Student: The target is the HicA toxin of a toxin-antitoxin system from Alphaproteobacteria.

Target sequence: MEKEAKTDAELEDMILQRLLIGGVFVSVRRDEILGWRPMVVTAPKHTRNAQELADKIAAELRKKFTLKD

Starting nanobody, with both chains numbered sequentially: QVQLVESGGGLVQAGGSLRLSCAASGSVSNIIFMGWYRQAPGKQRELVAAIDKYDATRYADSVKGRFTISRDNAKNTVYLQMNSLKPGDTAVYYCNLLQRRGRLQEDYWGQGTQVTVSS

Predicted complex (target, then binder):
């Protein structure tokens, strides 16, 4: 099945609502190998694994969604 | 700016109920989620319940079946109905709002409301 194209903002918001960690901000960027990937750009000082969680969420979303040009 | 005003906390006996409210005002825009977090002394702040713009809800395992989150879109208000309260629910409860304004992701927290459950 073809994947649905989403904007970076849409993917960021999908990741944020699945993370449910207050104070975390995410930037979605194009990636040469994966197509797109999330980058945690702000996290509370007690949130050591936010990037790892974002990466797991992104791996599931990538099954359904691509990043719009 | 967005302001979050919490209400409904207090002292209650075990087995009792409380209803927390959190009203958002100011530059409220495209809400990604609103939720309740709690922090007991000496512990890290933890998610209790959250609701997104599609009314999808998530709960901590420790509160499932006892707590219900809901929202009123017209008032930008989220509620937490807390039933069958236990001493272990004693904590400061914080309202949280994450929104998108254009390209900006904005995170806001309330001041917190104390919930104390006596045995």
């Amino acid at each position: 099945m073809e994947k649905e194209a989403k904007t970076d903002a849409e993917l960021e918001d999908m990741i944020l609502q699945r993370l449910l960690i207050g104070g975390v901000f995410v930037s979605v960027r194009r990636d040469e190998i994966l197509g797109w990937r999330p980058m945690v750009v702000t996290a509370p000082k007690h949130t050591r694994n936010a990037q790892e969680l974002a990466d797991k969420i992104a791996a599931e979303l990538r099954k359904k969604f691509t990043l719009k040009d | 700016q967005v302001q979050l005003v919490e209400s409904g906390g207090g002292l209650v006996q075990a087995g009792g109920s409380l209803r927390l409210s959190c009203a958002a005002s100011g530059s409220v825009s495209n809400i990604i989620f609103m939720g309740w977090y709690r922090q007991a002394p000496g512990k890290q702040r933890e998610l209790v319940a959250a609701i997104d713009k599609y009314d999808a809800t998530r709960y901590a395992d420790s509160v499932k079946g006892r707590f219900t989150i809901s929202r009123d879109n017209a008032k930008n208000t989220v509620y937490l109905q807390m039933n069958s309260l236990k001493p272990g629910d004693t904590a400061v409860y914080y309202c949280n709002l994450l929104q998108r304004r254009g390209r900006l992701q904005e995170d806001y927290w309330g001041q917190g409301t104390q919930v104390t459950v006596s045995s």

Tutor: All structures and binding effects here are computed rather than measured, so they may be mistaken.

Student: The first step swaps the binder's K to D at position 53, in CDR2. What happens?

Tutor: Predicted affinity is far lower, and the binder has no reliable placement. K53 makes no lasting contact with the target, so a lost contact cannot explain this. An acid next to the binder's own D52 may be unfavorable, especially near an acidic target helix.

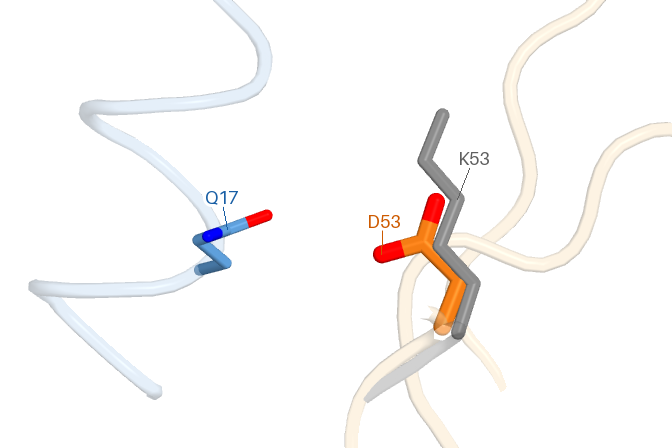
K to D at position 53 near target Q17, overlaid on the parent's pose, with the old side chain gray, the new one orange and target residues blue. Only one of the repeated predictions is pictured each time, with dashes for its possible hydrogen bonds; the text follows the consensus of the predictions, so the two can differ.

Student: What about R to K at position 100 with D to Q at position 107, both in CDR3?

Tutor: The modelled interface deteriorates sharply, leaving no trustworthy pose. In the parent, R100 lies against target A9 and D13 and forms salt bridges with E12 and D13. D107 hydrogen-bonds to the target's G23 backbone and touches F25. Either swap could be responsible.

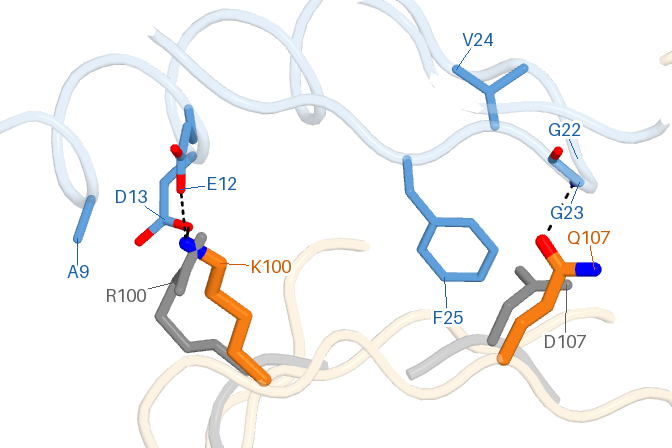
R to K at position 100 and D to Q at position 107, with target E12, D13, G23 and F25.

Student: And R to K at position 100 alone?

Tutor: The modelled interaction again gets much weaker, with no dependable pose, so this swap is enough by itself. Lysine keeps the positive charge, but arginine's broad, flat guanidinium group probably spans target E12 and D13 in a way a single amine cannot.

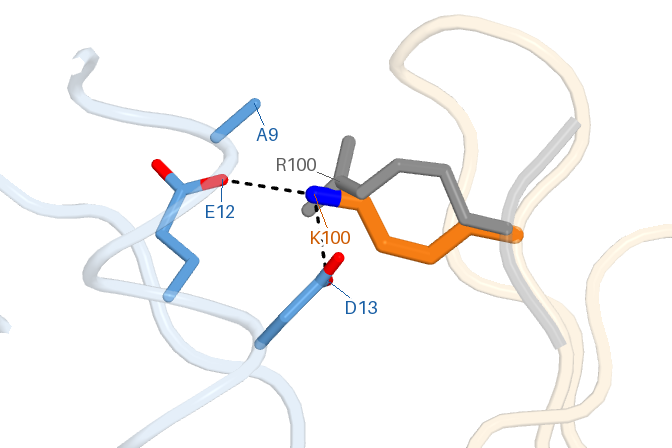
R to K at position 100, with target A9, E12 and D13.

Student: Next come F to W at position 33, N to Y at position 96 and D to G at position 107.

Tutor: Predicted affinity is far higher, and this becomes the parent. In CDR1, F33 touches target L16, Q17 and L20. W33 keeps Q17 and L20, reaches G22 and hydrogen-bonds to the L16 backbone. In CDR3, N96 only grazes target G22, whereas Y96 rests on it and bonds to the G23 backbone. G107 gives up its predecessor's bond to G23 and hardly reaches F25. Glycines leave backbone exposed, which plausibly suits large rings, though no single swap can take the credit.

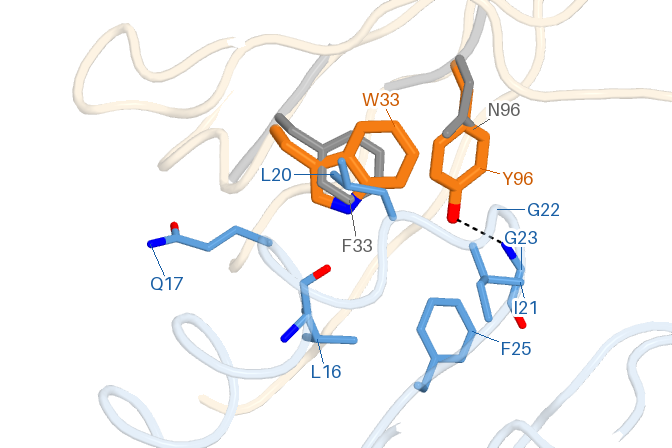
F to W at position 33 and N to Y at position 96, with target L16, Q17, L20, G22 and G23.

Student: How does I to N at position 32 fare, together with G to V at position 107?

Tutor: The modelled interaction gets much weaker, and no convincing complex emerges. The parent's I32, in CDR1, sits against target D13 and L16, while G107 skims F25. Asparagine may cover that helix poorly, or branched valine may strain CDR3.

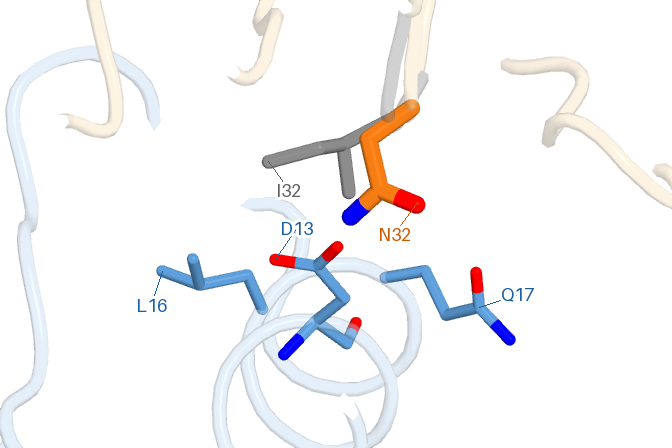
I to N at position 32, overlaid on the parent's pose, with target D13, L16 and Q17.

Student: What does K to D at position 53 do in this parent?

Tutor: Predicted affinity is far lower here too, without a settled pose. K53 only brushes target D13 and Q17, so the contacts say little. The new acid again has binder D52 as its neighbor.

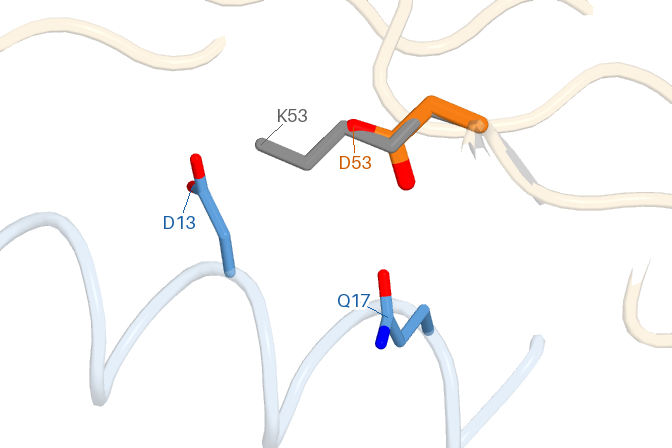
K to D at position 53, overlaid on the parent's pose, with target D13 and Q17.

Student: And that neighbor, D to T at position 52?

Tutor: The modelled interface improves, and the swap is carried forward. Both side chains touch target Q17, but threonine does so without a charge, which may be easier to bury. Elsewhere, binder Y54 gains Q17, Y37 gains G22, and R58 bonds to the L19 backbone. Binder W33 loses Q17 and its bond to L16, and L47 leaves L20. The benefit may come from this wider resettling.

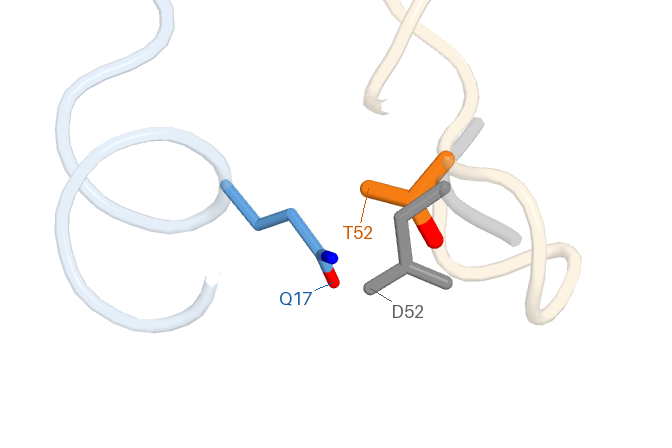
D to T at position 52, with target Q17.

Student: Now I to P at position 32 and W to V at position 33?

Tutor: Predicted affinity is much lower, and the binder's placement becomes uncertain. In the parent, I32 covers target D13, L16 and Q17, and W33 covers L20, I21 and G22. Proline could distort CDR1, and valine has far less surface than tryptophan.

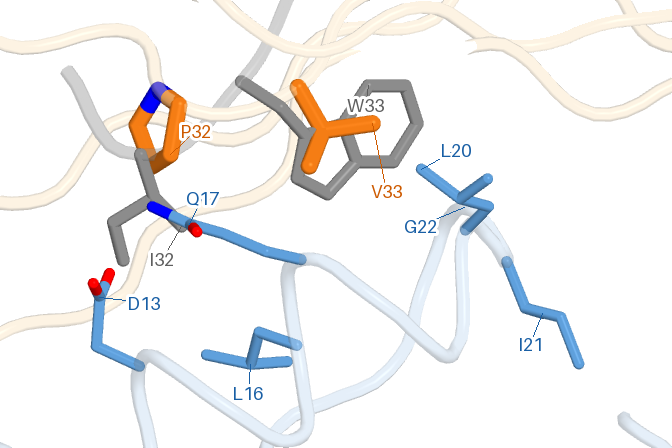
I to P at position 32 and W to V at position 33, with target D13, L16, Q17, L20, I21 and G22.

Student: What follows from W to I at position 33 with Y to N at position 96?

Tutor: The modelled interface deteriorates greatly. I33 keeps target L20 but misses I21 and G22. N96 scarcely meets G22 and lacks tyrosine's bond to the G23 backbone. Binder I32 gains a backbone bond to Q17 and L47 returns to L20, but Y54 loses Q17 and R58 loses L19. Uncovering the target's glycine loop is the likely cost.

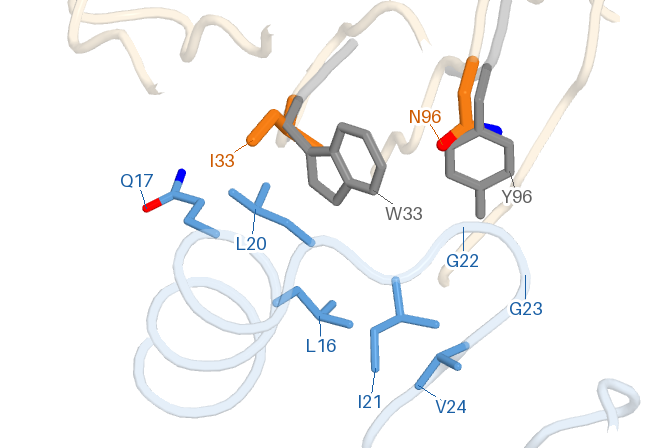
W to I at position 33 and Y to N at position 96, with target L20, I21, G22 and G23.

Student: Consider R to K at position 58, L to I at position 98 and G to D at position 107.

Tutor: Predicted affinity is essentially unchanged, so the parent stays. In CDR2, K58 still touches target L20 but lacks arginine's bonds to the R18 and L19 backbone. In CDR3, I98 meets L16 and F25 as leucine does, and D107 recovers its G23 bond and F25 contact. Binder I32 gains a backbone bond to Q17, while Y37 loses one to L20. Gains and losses may cancel.

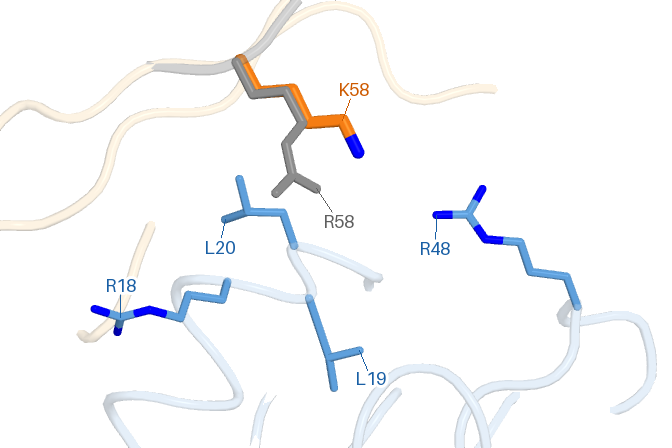
R to K at position 58, with target R18, L19 and L20.

Student: What about I to R at position 32?

Tutor: The modelled interaction gets weaker. R32 forms a salt bridge with target D13 and still touches Q17, but it loses isoleucine's contact with L16. Binder R100 already pairs with D13 in the parent, so another positive charge may not repay the cost of shedding its water.

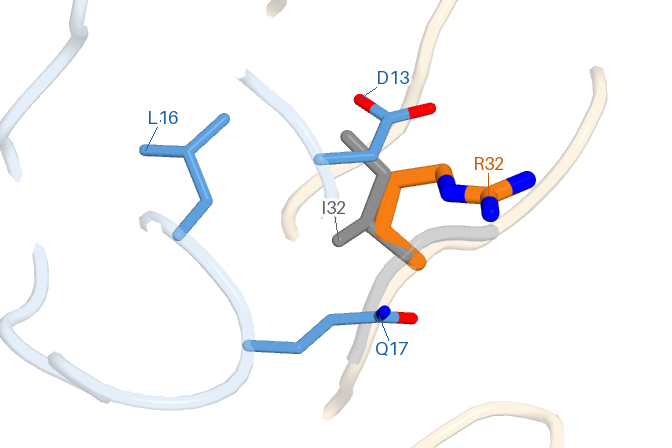
I to R at position 32, with target D13, L16 and Q17.

Student: Then W to D at position 33, T to A at position 52 and Y to F at position 54?

Tutor: Predicted affinity is far lower, with no credible pose. The parent's T52 and Y54 both lean on target Q17, and each loses a hydroxyl. Replacing W33 with a small acid beside nonpolar target L20 and I21 looks most disruptive, but this step cannot separate the swaps.

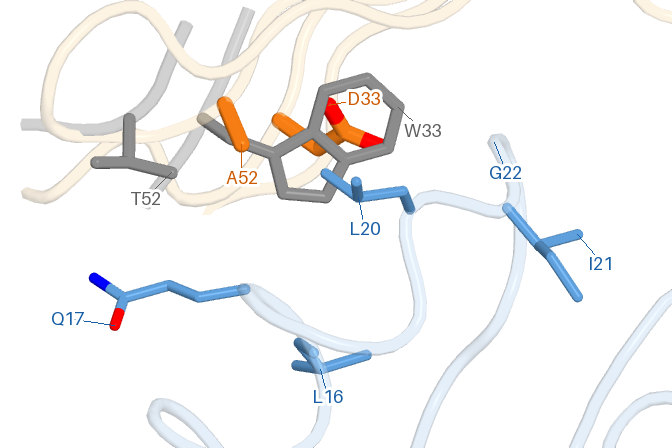
W to D at position 33 and T to A at position 52, with target Q17, L20, I21 and G22.

Student: How about R to I at position 58 with Y to N at position 96?

Tutor: The modelled interaction gets much weaker. I58 retains target L20, but its side chain cannot hydrogen-bond to the R18 and L19 backbone. N96 again loses G23 and nearly all contact with G22. Binder W33 regains Q17, while Y54 loses it and Y37 leaves G22. Lysine at 58 also lacks those bonds in a step with no net change, which points toward position 96 without proving it.

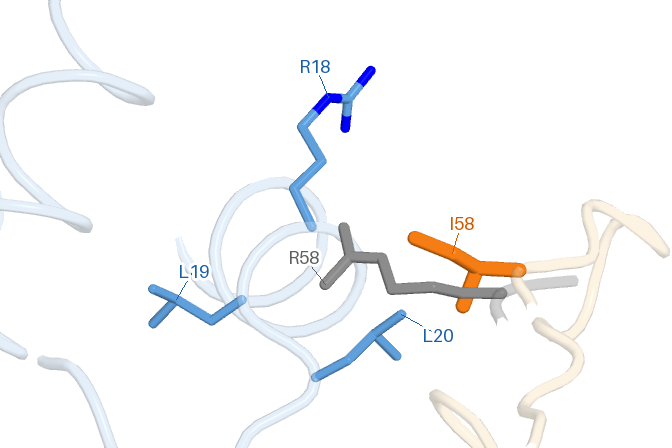
R to I at position 58, with target R18, L19 and L20.

Student: Suppose we take I to Y at position 32, L to S at position 98 and R to S at position 100.

Tutor: The modelled interface deteriorates severely, and the pose is unreliable. Serine can reproduce neither L98's nonpolar contact with target L16 and F25 nor R100's salt bridges to E12 and D13. Those losses could suffice, so we learn little about tyrosine in place of I32 on the target helix.

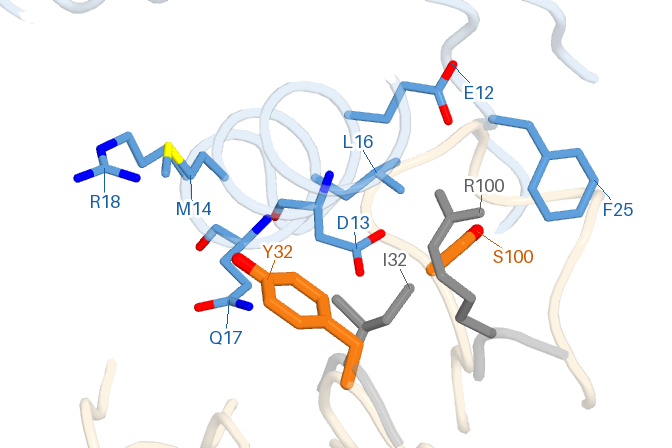
I to Y at position 32 and R to S at position 100, overlaid on the parent's pose, with target E12, D13, L16 and Q17.

Student: And I to L at position 32 with K to D at position 53?

Tutor: Predicted affinity is higher, giving a new parent. L32 keeps target D13 and Q17, lets go of L16, and bonds to Q17 through its own backbone. D53 also hydrogen-bonds to Q17, which K53 hardly reaches. Unlike in the earlier steps with D53, its neighbor is now uncharged T52, which may make the acid acceptable. Leucine could equally be responsible.

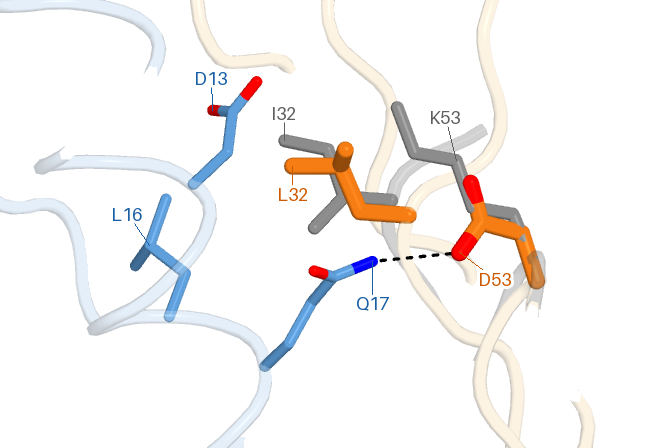
I to L at position 32 and K to D at position 53, with target D13, L16 and Q17.

Student: What does T to I at position 52 do?

Tutor: The modelled interaction gets far weaker. I52 presses on target Q17 and L20, which T52 only skims in this parent. Binder L32 and W33 gain contact with L16, and R100 bonds to the A9 backbone. However, L32 no longer lies against Q17, and D53 and Y54 lose it altogether. The bulkier side chain seems to displace better partners for Q17.

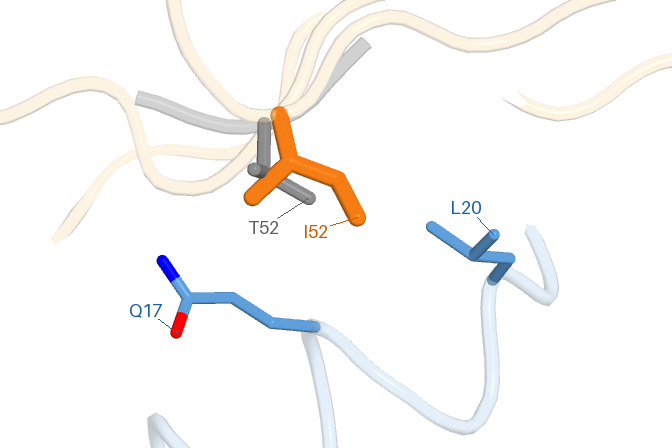
T to I at position 52, with target Q17 and L20.

Student: Next are Y to R at position 96, L to R at position 98 and G to D at position 107.

Tutor: Predicted affinity is much lower, and no clear pose remains. The parent's Y96 engages target G22 and G23, L98 meets L16 and F25, and G107 contributes little contact. Arginines probably suit this uncharged surface poorly. D107 appears in earlier designs that do dock, making it a less likely cause.

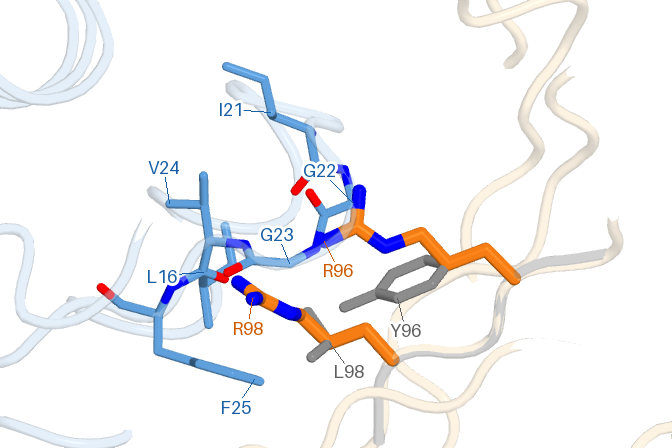
Y to R at position 96 and L to R at position 98, overlaid on the parent's pose, with target L16, G22, G23 and F25.

Student: What of L to T at position 32, Y to W at position 54 and R to Q at position 58?

Tutor: The modelled interface deteriorates heavily, with no secure placement. In the parent, L32 and Y54 flank target Q17, while R58 reaches the R18 and L19 backbone. Threonine and glutamine may be too short, or tryptophan too bulky, but their shares are unknown.

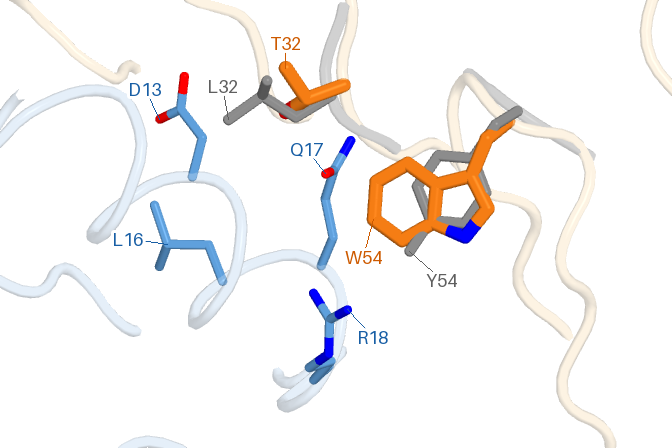
L to T at position 32 and Y to W at position 54, overlaid on the parent's pose, with target D13, L16, Q17 and R18.

Student: And G to H at position 107?

Tutor: Predicted affinity stays about level, and the parent is kept. Where glycine barely reaches target F25, H107 lies against G23, V24 and F25 and bonds to the G23 and V24 backbone. Meanwhile, binder L98 loses F25 and W109 loses G22, so histidine appears to trade old contacts for new ones.

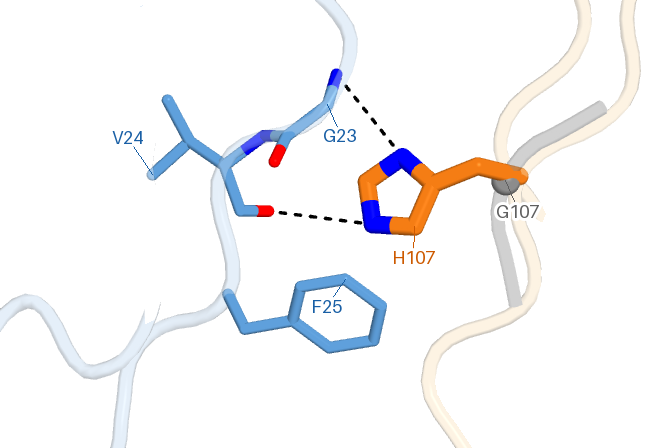
G to H at position 107, with target G23, V24 and F25.

Student: Which design comes out best overall?

Tutor: The current parent, which differs from the start by carrying L32, W33, T52, D53, Y96 and G107. Its predicted affinity is far higher, and its interface is confidently modelled.

Final sequence: QVQLVESGGGLVQAGGSLRLSCAASGSVSNILWMGWYRQAPGKQRELVAAITDYDATRYADSVKGRFTISRDNAKNTVYLQMNSLKPGDTAVYYCYLLQRRGRLQEGYWGQGTQVTVSS

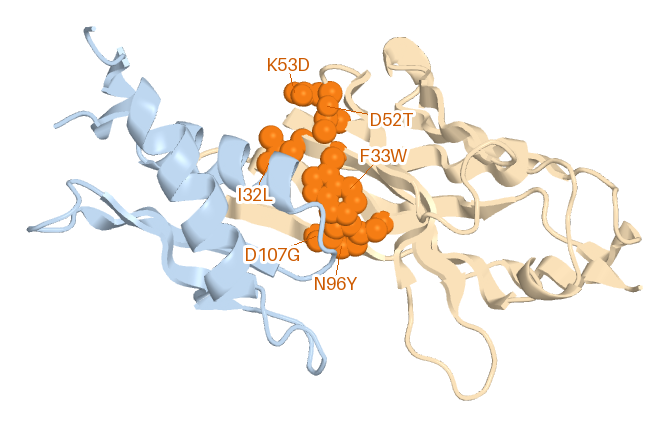
The whole final complex, with the target pale blue, the binder pale orange and side chains that differ from the start as orange spheres.

Student: So what does this target want from a binder?

Tutor: The predictions favor arginine at binder position 100, facing target E12 and D13, where even lysine falls short. Binder R103 pairs with target D8, and Q105 reaches E12, L16, F25 and V26, though neither is varied here.

Over the target loop from L20 to G23, they favor large aromatics, W33 and Y96, with R58 bonding to the backbone just before it. Target L16 and F25 suit a nonpolar side chain at binder position 98. The evidence for these comes from combined swaps.

Around target Q17, they favor an aliphatic residue at binder position 32, small uncharged threonine at 52, and Y54, with D53 favored only alongside L32 and T52. Position 107 accepts glycine or histidine about equally.

The predictions argue against shrinking the aromatics, putting charges on the nonpolar patch, arginine at 32, isoleucine at 52, and adjacent acids at 52 and 53. An added contact seems of little value when it displaces existing ones.